Mutating a nanobody against the ribonuclease P protein

The target was the protein component of ribonuclease P from Bacteroidota, with this sequence: MAVAMQTFRKNERLCSATEIDRLFREGKTLFRHPLKLIWLPAAWEGPPVVKVIISVPKRNFRHAVSRNRIRRMIRECYRKNKWILSEGLGDQKCTLGLVFSGKEIPQYIKLEPIIIQLFRRLIQEHEKAAG

The binder was a nanobody of 125 residues, which started as: QVQLVESGGGSVQAGGSLRLSCAASGTTYGIFAMGWFRQAPGKEREGVAALSDISGKTYYADSVKGRFTVSLDNAKNTVYLQMNSLKPEDTALYYCAAGDGKLEYWDDPKDYNYWGQGTQVTVSA

The predicted pose of the binder on its target:
């Protein structure tokens, strides 16, 4: 199996306050415990295909170390599996939110299947809208 | 972790049709591609058709284009190969294969991690 480059560059991060607000107001939501995925079709010039924000609410994890640990896990799952979105979305770009909704620090091996299945669902919803 | 079971093989006259099925079971969430390969006696295994479960893109060997169609069930557990206008040179053992990564070379067996046992297709003149 050939492995695509597994990077996570600064331009792949959704940083615009306006676009983040729009994503959370207008985006479609998919849920698979302990992750919530929000996505909204978008347009911009050049790469990347996806701009992503990863959020771990303070409400369930008061210590920044714990939130950063969860955030790093989600980022690693994203980095490894984002090729799925690039392949499935084709020419369509989107903004993406990954929100951790669990109350316990997850195991990576249990988190990765969940993110893969959420990505598959996103692509299926995209294909239905296009088709 | 993933098991593939082919069915639908058999004997037909030239010009006939057969539909092969490949049922996948196990941890299928990580299967992103399905392919059909065939091997005739004395020949190397060759790619026949494949499908990306991610992009929906299909691939065919030149020798089967227009005659064979690969498709996937909505549940994504079963891939089909509809074989029409069969010719004696289509006679072979047909294998289903599944890949757990990005499909780089659809007709390269190394892109596929799981294989079925094979089902025989025999086309008589």
């Amino acid at each position: 199996m050939a492995v695509a480059m597994q990077t996570f560059r600064k331009n792949e991060r959704l940083c615009s306050a306006t676009e983040i607000d729009r994503l959370f107001r207008e985006g479609k939501t998919l849920f698979r415990h302990p992750l919530k995925l929000i996505w909204l079709p978008a347009a911009w010039e050049g790469p990347p295909v996806v701009k992503v924000i990863i959020s771990v609410p303070k409400r369930n994890f008061r210590h920044a170390v714990s939130r950063n640990r969860i955030r790093r896990m989600i980022r690693e799952c994203y980095r490894k599996n984002k090729w799925i979105l690039s392949e499935g979305l084709g020419d369509q770009k989107c903004t993406l939110g990954l929100v951790f909704s669990g109350k316990e620090i997850p195991q990576y091996i249990k988190l990765e299947p969940i993110i893969i299945q959420l990505f598959r669902r996103l692509i299926q919803e995209h294909e239905k809208a296009a088709g | 972790q993933v098991q593939l079971v082919e069915s639908g093989g058999g004997s037909v006259q030239a010009g006939g049709s057969l539909r092969l099925s490949c049922a996948a079971s196990g941890t299928t969430y990580g299967i992103f591609a399905m392919g059909w390969f065939r091997q005739a006696p004395g020949k190397e295994r060759e790619g026949v058709a494949a499908l990306s479960d991610i992009s929906g893109k299909t691939y065919y060997a030149d020798s089967v284009k227009g005659r064979f169609t690969v498709s996937l069930d909505n549940a994504k557990n079963t891939v089909y190969l509809q074989m029409n206008s069969l010719k004696p040179e289509d006679t072979a053992l047909y294998y289903c294969a599944a890949g757990d990564g990005k499909l780089e070379y659809w007709d390269d067996p190394k892109d596929y991690n799981y294989w079925g046992q094979g089902t025989q297709v025999t086309v008589s003149a």

The site of interest lay on the target's helices. It offered nonpolar surface at W83, I84, P113, I116 and I123, charges at E87, E112, R120 and E127, a polar Q117 and a small G88. Residues are numbered sequentially along each chain, with no antibody numbering scheme. Nothing was tested at the bench, so every structure and every change in binding here was a model's prediction. Each mutant was made from the best design so far, called the reference, and compared with it. The first reference was the starting nanobody, which the model could not place on the target with confidence.

The first mutant, F32T in the binder's CDR1, was predicted to diminish binding. It traded an aromatic ring for a small polar side chain. Neither version had a reliable pose, so no particular contact could be blamed, and F32 stayed.

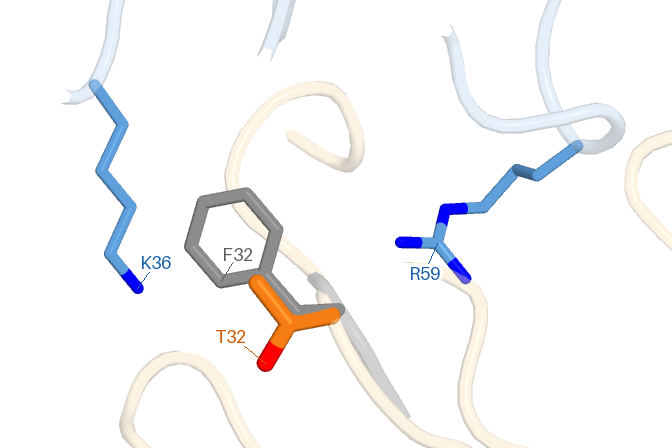
F32T, with the old binder laid onto the new pose, showing the old side chain in gray, the new one in orange and target residues K36 and R59 in blue. Only one of the repeated predictions is pictured each time, with dashes for its possible hydrogen bonds; the text follows the consensus of the predictions, so the two can differ.

In CDR2, I54K was predicted to destabilize the complex. A branched hydrocarbon gave way to a long, positively charged side chain. Perhaps the position needed nonpolar character, but the binder's placement was too uncertain to tell, and I54 was retained.

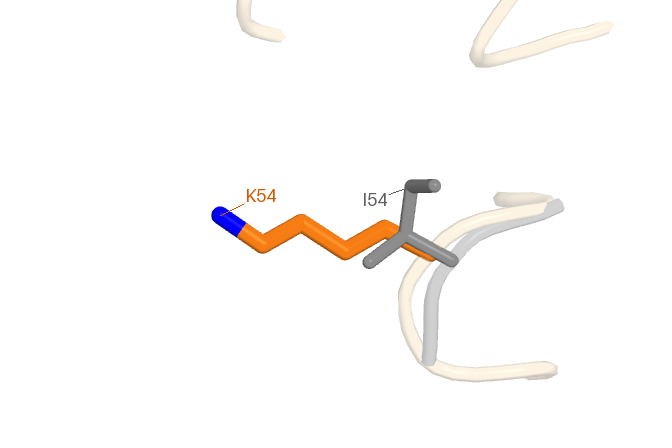
I54K, with the old binder overlaid on the new pose and no target residue near enough to draw.

Y29N, back in CDR1, was predicted to diminish binding as well. Asparagine could still form hydrogen bonds but lacked the broad surface of tyrosine. With no trustworthy pose for either design, the cause remained open, and the mutation was dropped.

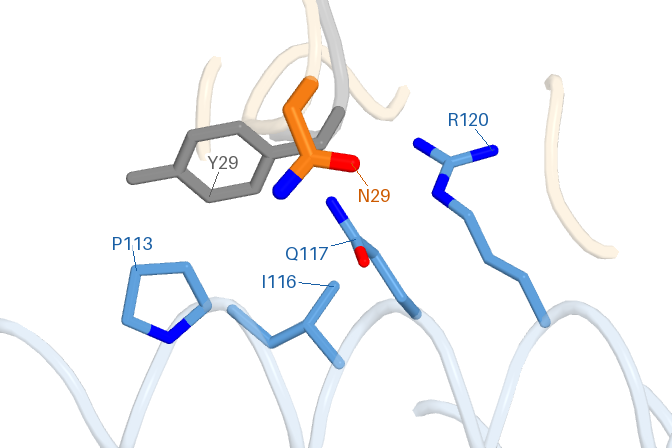
Y29N, with target residues P113, I116, Q117 and R120.

For I31K, the prediction was a destabilized complex. Here too a charge replaced a hydrophobic side chain, and there were no dependable contacts to interpret. The starting design remained the reference.

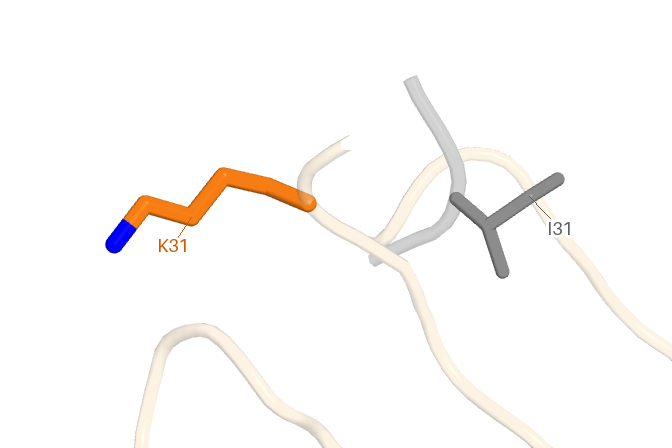
I31K, with the old binder laid onto the new pose and no target residue within drawing distance.

F32I was predicted to diminish binding and was set aside. The pose was still unresolved, but since isoleucine is nonpolar, the result suggested that hydrophobicity alone could not stand in for phenylalanine.

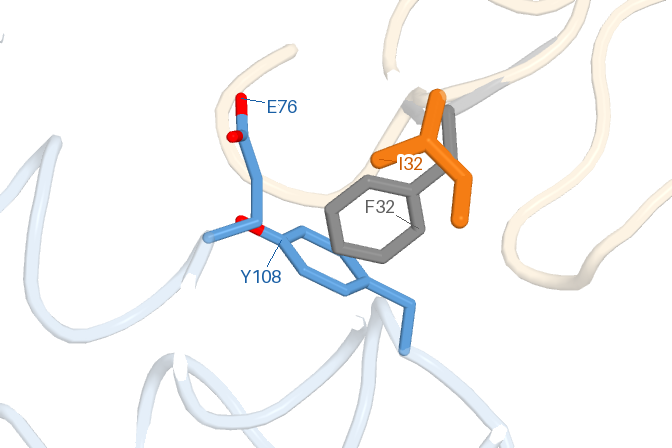
F32I, with the old binder superimposed on the new pose, beside target residues E76 and Y108.

With F32W, the model again predicted a destabilized complex and settled on no convincing pose. Tryptophan preserved aromatic character while adding bulk. Phenylalanine had now outperformed a polar, an aliphatic and a larger aromatic replacement, which hinted that its size and shape both mattered, and it stayed.

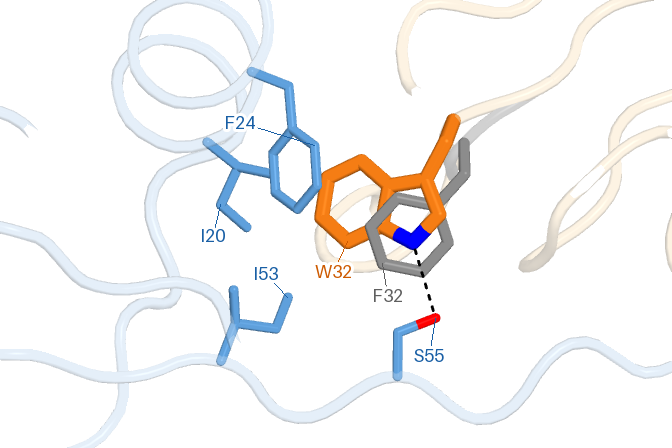
F32W, with the old binder laid onto the new pose, near the target's I20, F24, I53 and S55.

Next door in CDR1, A33Y was predicted to stabilize the complex, and it became the reference. The nanobody now had a credible pose, yet Y33 itself made no consistent contact with the target, so direct contacts did not explain the gain. The larger side chain may have helped to organize the surrounding loops.

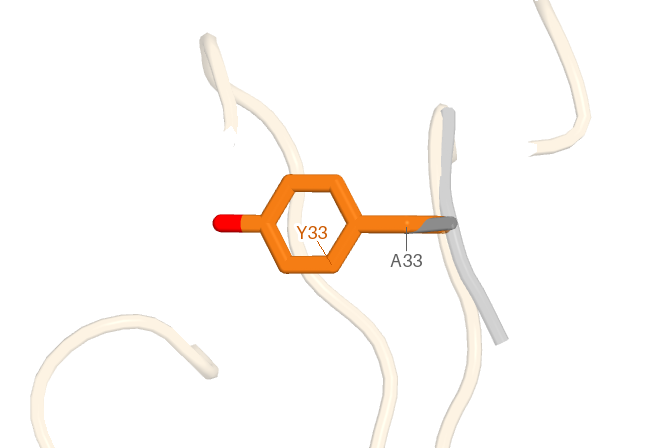
A33Y, with no target residue close enough to be drawn.

On that background, I31G was predicted to diminish binding sharply. In the reference, the backbone of binder I31 formed a hydrogen bond to target R120, whereas the mutant could no longer be placed reliably. Glycine has the backbone atoms for that bond, so a plausible reading was that losing the side chain left the loop too flexible to present them. I31 was kept.

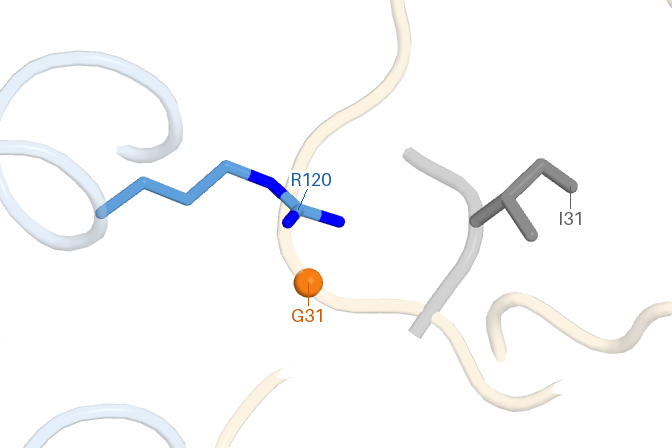
I31G, with the mutant laid onto the earlier design's pose, beside target R120.

S55N, in CDR2, left predicted binding about where it was. Serine only grazed target E87, and the longer asparagine did no more. The mutation was not carried forward.

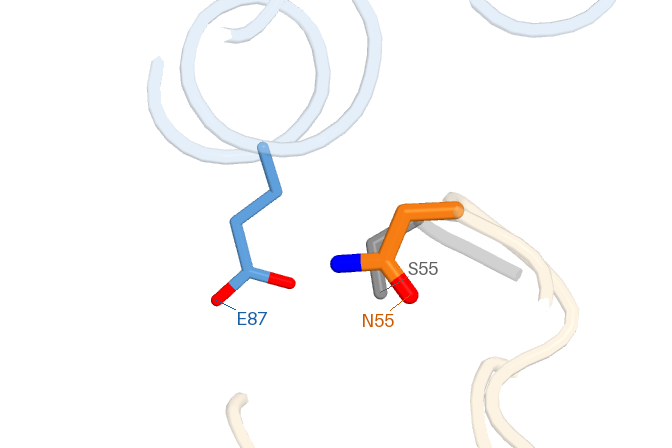
S55N, with target residue E87.

Y29L was predicted to destabilize the complex severely. Binder Y29 had rested against target P113, I116 and Q117 while its backbone hydrogen bonded to R120, and with leucine the pose became uncertain. In this background, the broad ring may have been needed to seat CDR1 on the helix. The reference kept its tyrosine.

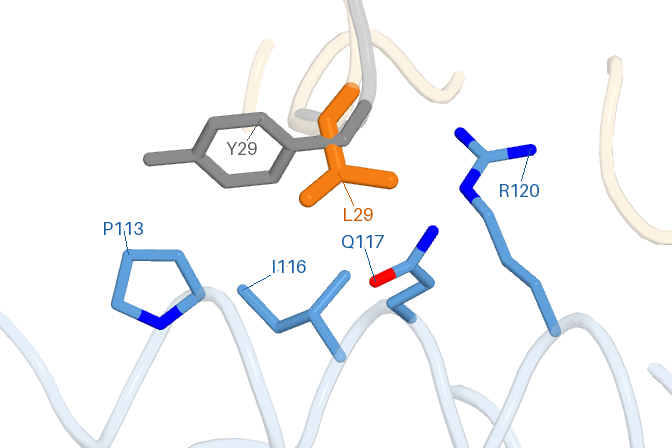
Y29L, with target residues P113, I116, Q117 and R120.

G30K was predicted to boost binding, and it joined A33Y in the reference. Both glycine and lysine merely brushed target R120, so the contacts offered no explanation. Replacing glycine restricts a backbone, which might have steadied CDR1.

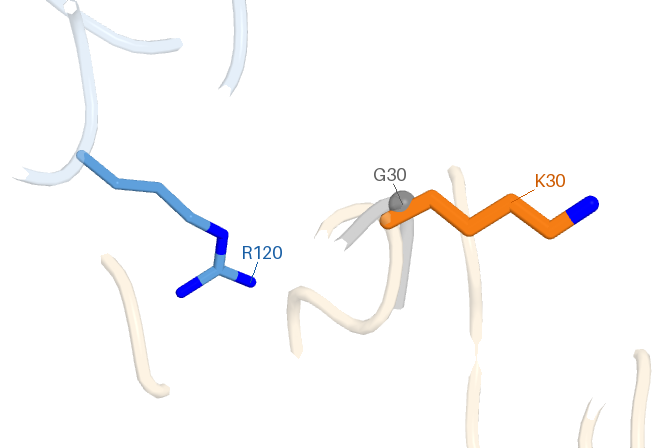
G30K, beside target residue R120.

The mutation I31L was predicted neither to boost nor to diminish binding appreciably. The backbone hydrogen bond to target R120 survived, and binder I54 picked up packing against that same arginine. Taken with the lysine and glycine mutants, this suggested that position 31 favored a sizeable nonpolar side chain, with some freedom in its branching. The reference was unchanged.

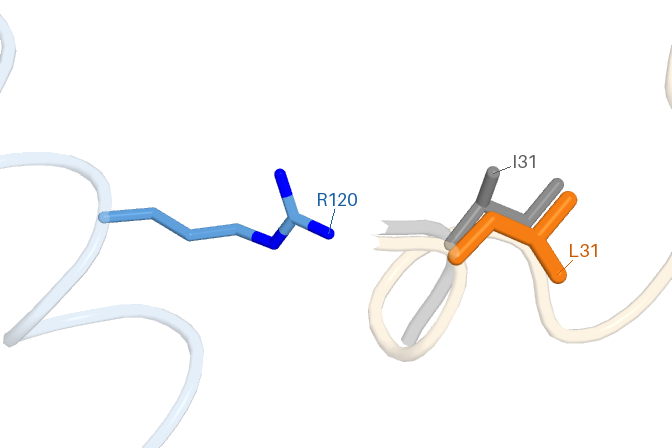
I31L, beside target residue R120.

In CDR2, D53T was predicted to stabilize the complex. Binder D53 had formed a salt bridge with target R120. Threonine gave up that charge pairing and hydrogen bonded to R120 through both its backbone and its side chain, while binder I54 gained packing against target W83. A neutral hydroxyl may have let the loop fit the surface better than the carboxylate had, a reminder that an opposite charge is not automatically the best partner for an arginine. D53T was carried forward.

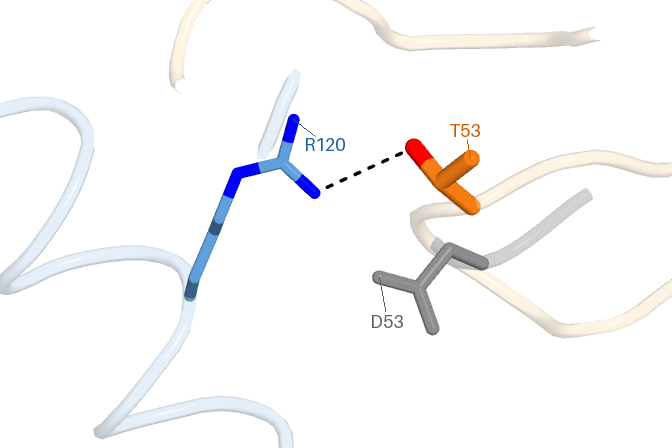
D53T, with target residue R120.

Y29R brought a large predicted loss of binding and was discarded. Tyrosine had lain against target P113, I116 and Q117, with its backbone bonded to R120, but the arginine mutant had no dependable pose. A positive charge was probably a poor match for a largely nonpolar patch near the target's own arginine.

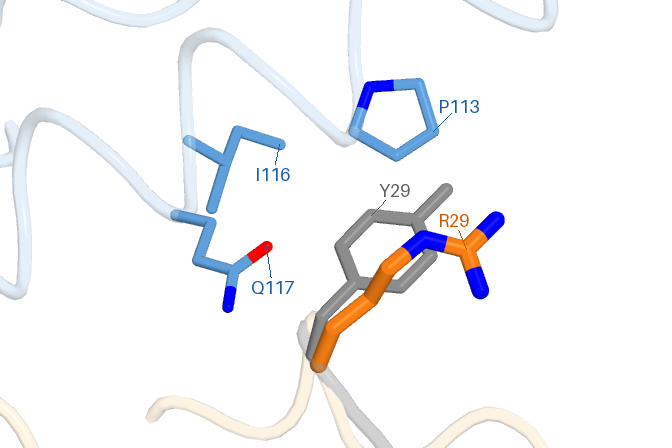
Y29R, with target residues P113, I116 and Q117.

S55N was then made on the reference carrying G30K, A33Y and D53T, and it was predicted to boost binding. Where serine had scarcely reached target E87, asparagine now formed a hydrogen bond to that residue's backbone. The same mutation had made no real difference earlier, so the intervening changes, perhaps the nearby D53T, may have brought the amide within reach. This mutant became the reference.

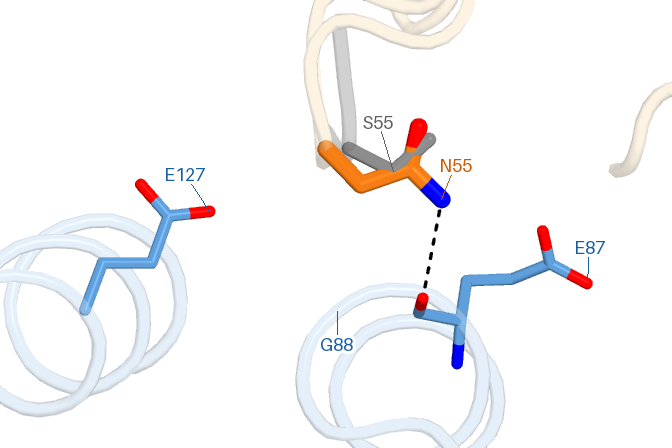
S55N, with target residues E87, G88 and E127.

A mutant combining Y29L in CDR1 with D100I and Y105R in CDR3 was predicted to stabilize the complex, and all three mutations were kept. Binder L29 reproduced the contacts of tyrosine, lying against target P113, I116 and Q117 with a backbone hydrogen bond to R120. Neither CDR3 position held a steady contact with the target before or after. Elsewhere, binder K30 gained packing against target I116, and binder Y33 against target W83.

Y29L alone had been strongly unfavorable in an earlier reference, so leucine's fit evidently depended on its surroundings. The CDR3 mutations, or those accepted in between, may have supported the pose enough for a smaller side chain to serve. Because the three came together, none could be credited individually.

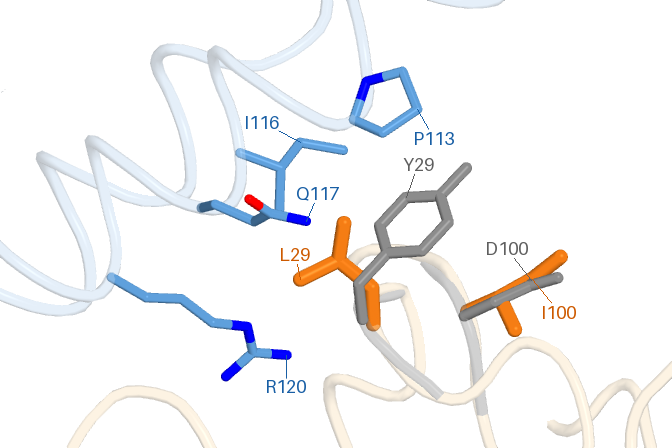
Y29L and D100I, with target residues P113, I116, Q117 and R120.

That mutant was the best design overall. It carried Y29L, G30K, A33Y, D53T, S55N, D100I and Y105R, had a confidently modelled interface, and was predicted to bind far better than the starting nanobody.

Its sequence was: QVQLVESGGGSVQAGGSLRLSCAASGTTLKIFYMGWFRQAPGKEREGVAALSTINGKTYYADSVKGRFTVSLDNAKNTVYLQMNSLKPEDTALYYCAAGIGKLERWDDPKDYNYWGQGTQVTVSA

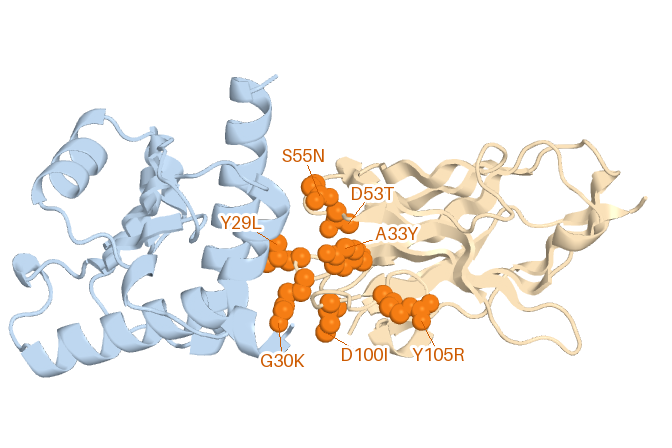
The whole final complex, with the target in pale blue, the binder in pale orange and the side chains that differ from the start as orange spheres.

So what did this target want from a binder? The predictions favored an interface carried mainly by CDR1 and CDR2, with hydrogen bonds converging on target R120. These came from the backbones of binder L29, I31 and T53 and from the side chain of T53, where a neutral hydroxyl was preferred to aspartate. Position 31 did best with isoleucine or leucine, and position 30 did better with lysine than with glycine, possibly because backbone bonds depend on a well-ordered loop.

Around that arginine, the predictions favored nonpolar packing. Binder F32 sat against target W83, I84, I116 and R120, and binder I54 against target W83, I84 and E87. Binder Y33 and K102 also leaned on W83. Position 29 covered target P113, I116 and Q117 and called for a large, uncharged side chain, either tyrosine or, in the final background, leucine. Target E87 supplied further hydrogen bonds, to binder Y33 and, through its backbone, to binder N55.

The predictions argued against lysine at binder positions 31 and 54, glycine at 31, asparagine or arginine at 29, and every replacement tried for F32, although several of those comparisons were made before there was a reliable pose. They also argued against judging a mutation in just one background, since both L29 and N55 found a place only after other parts of the binder had changed.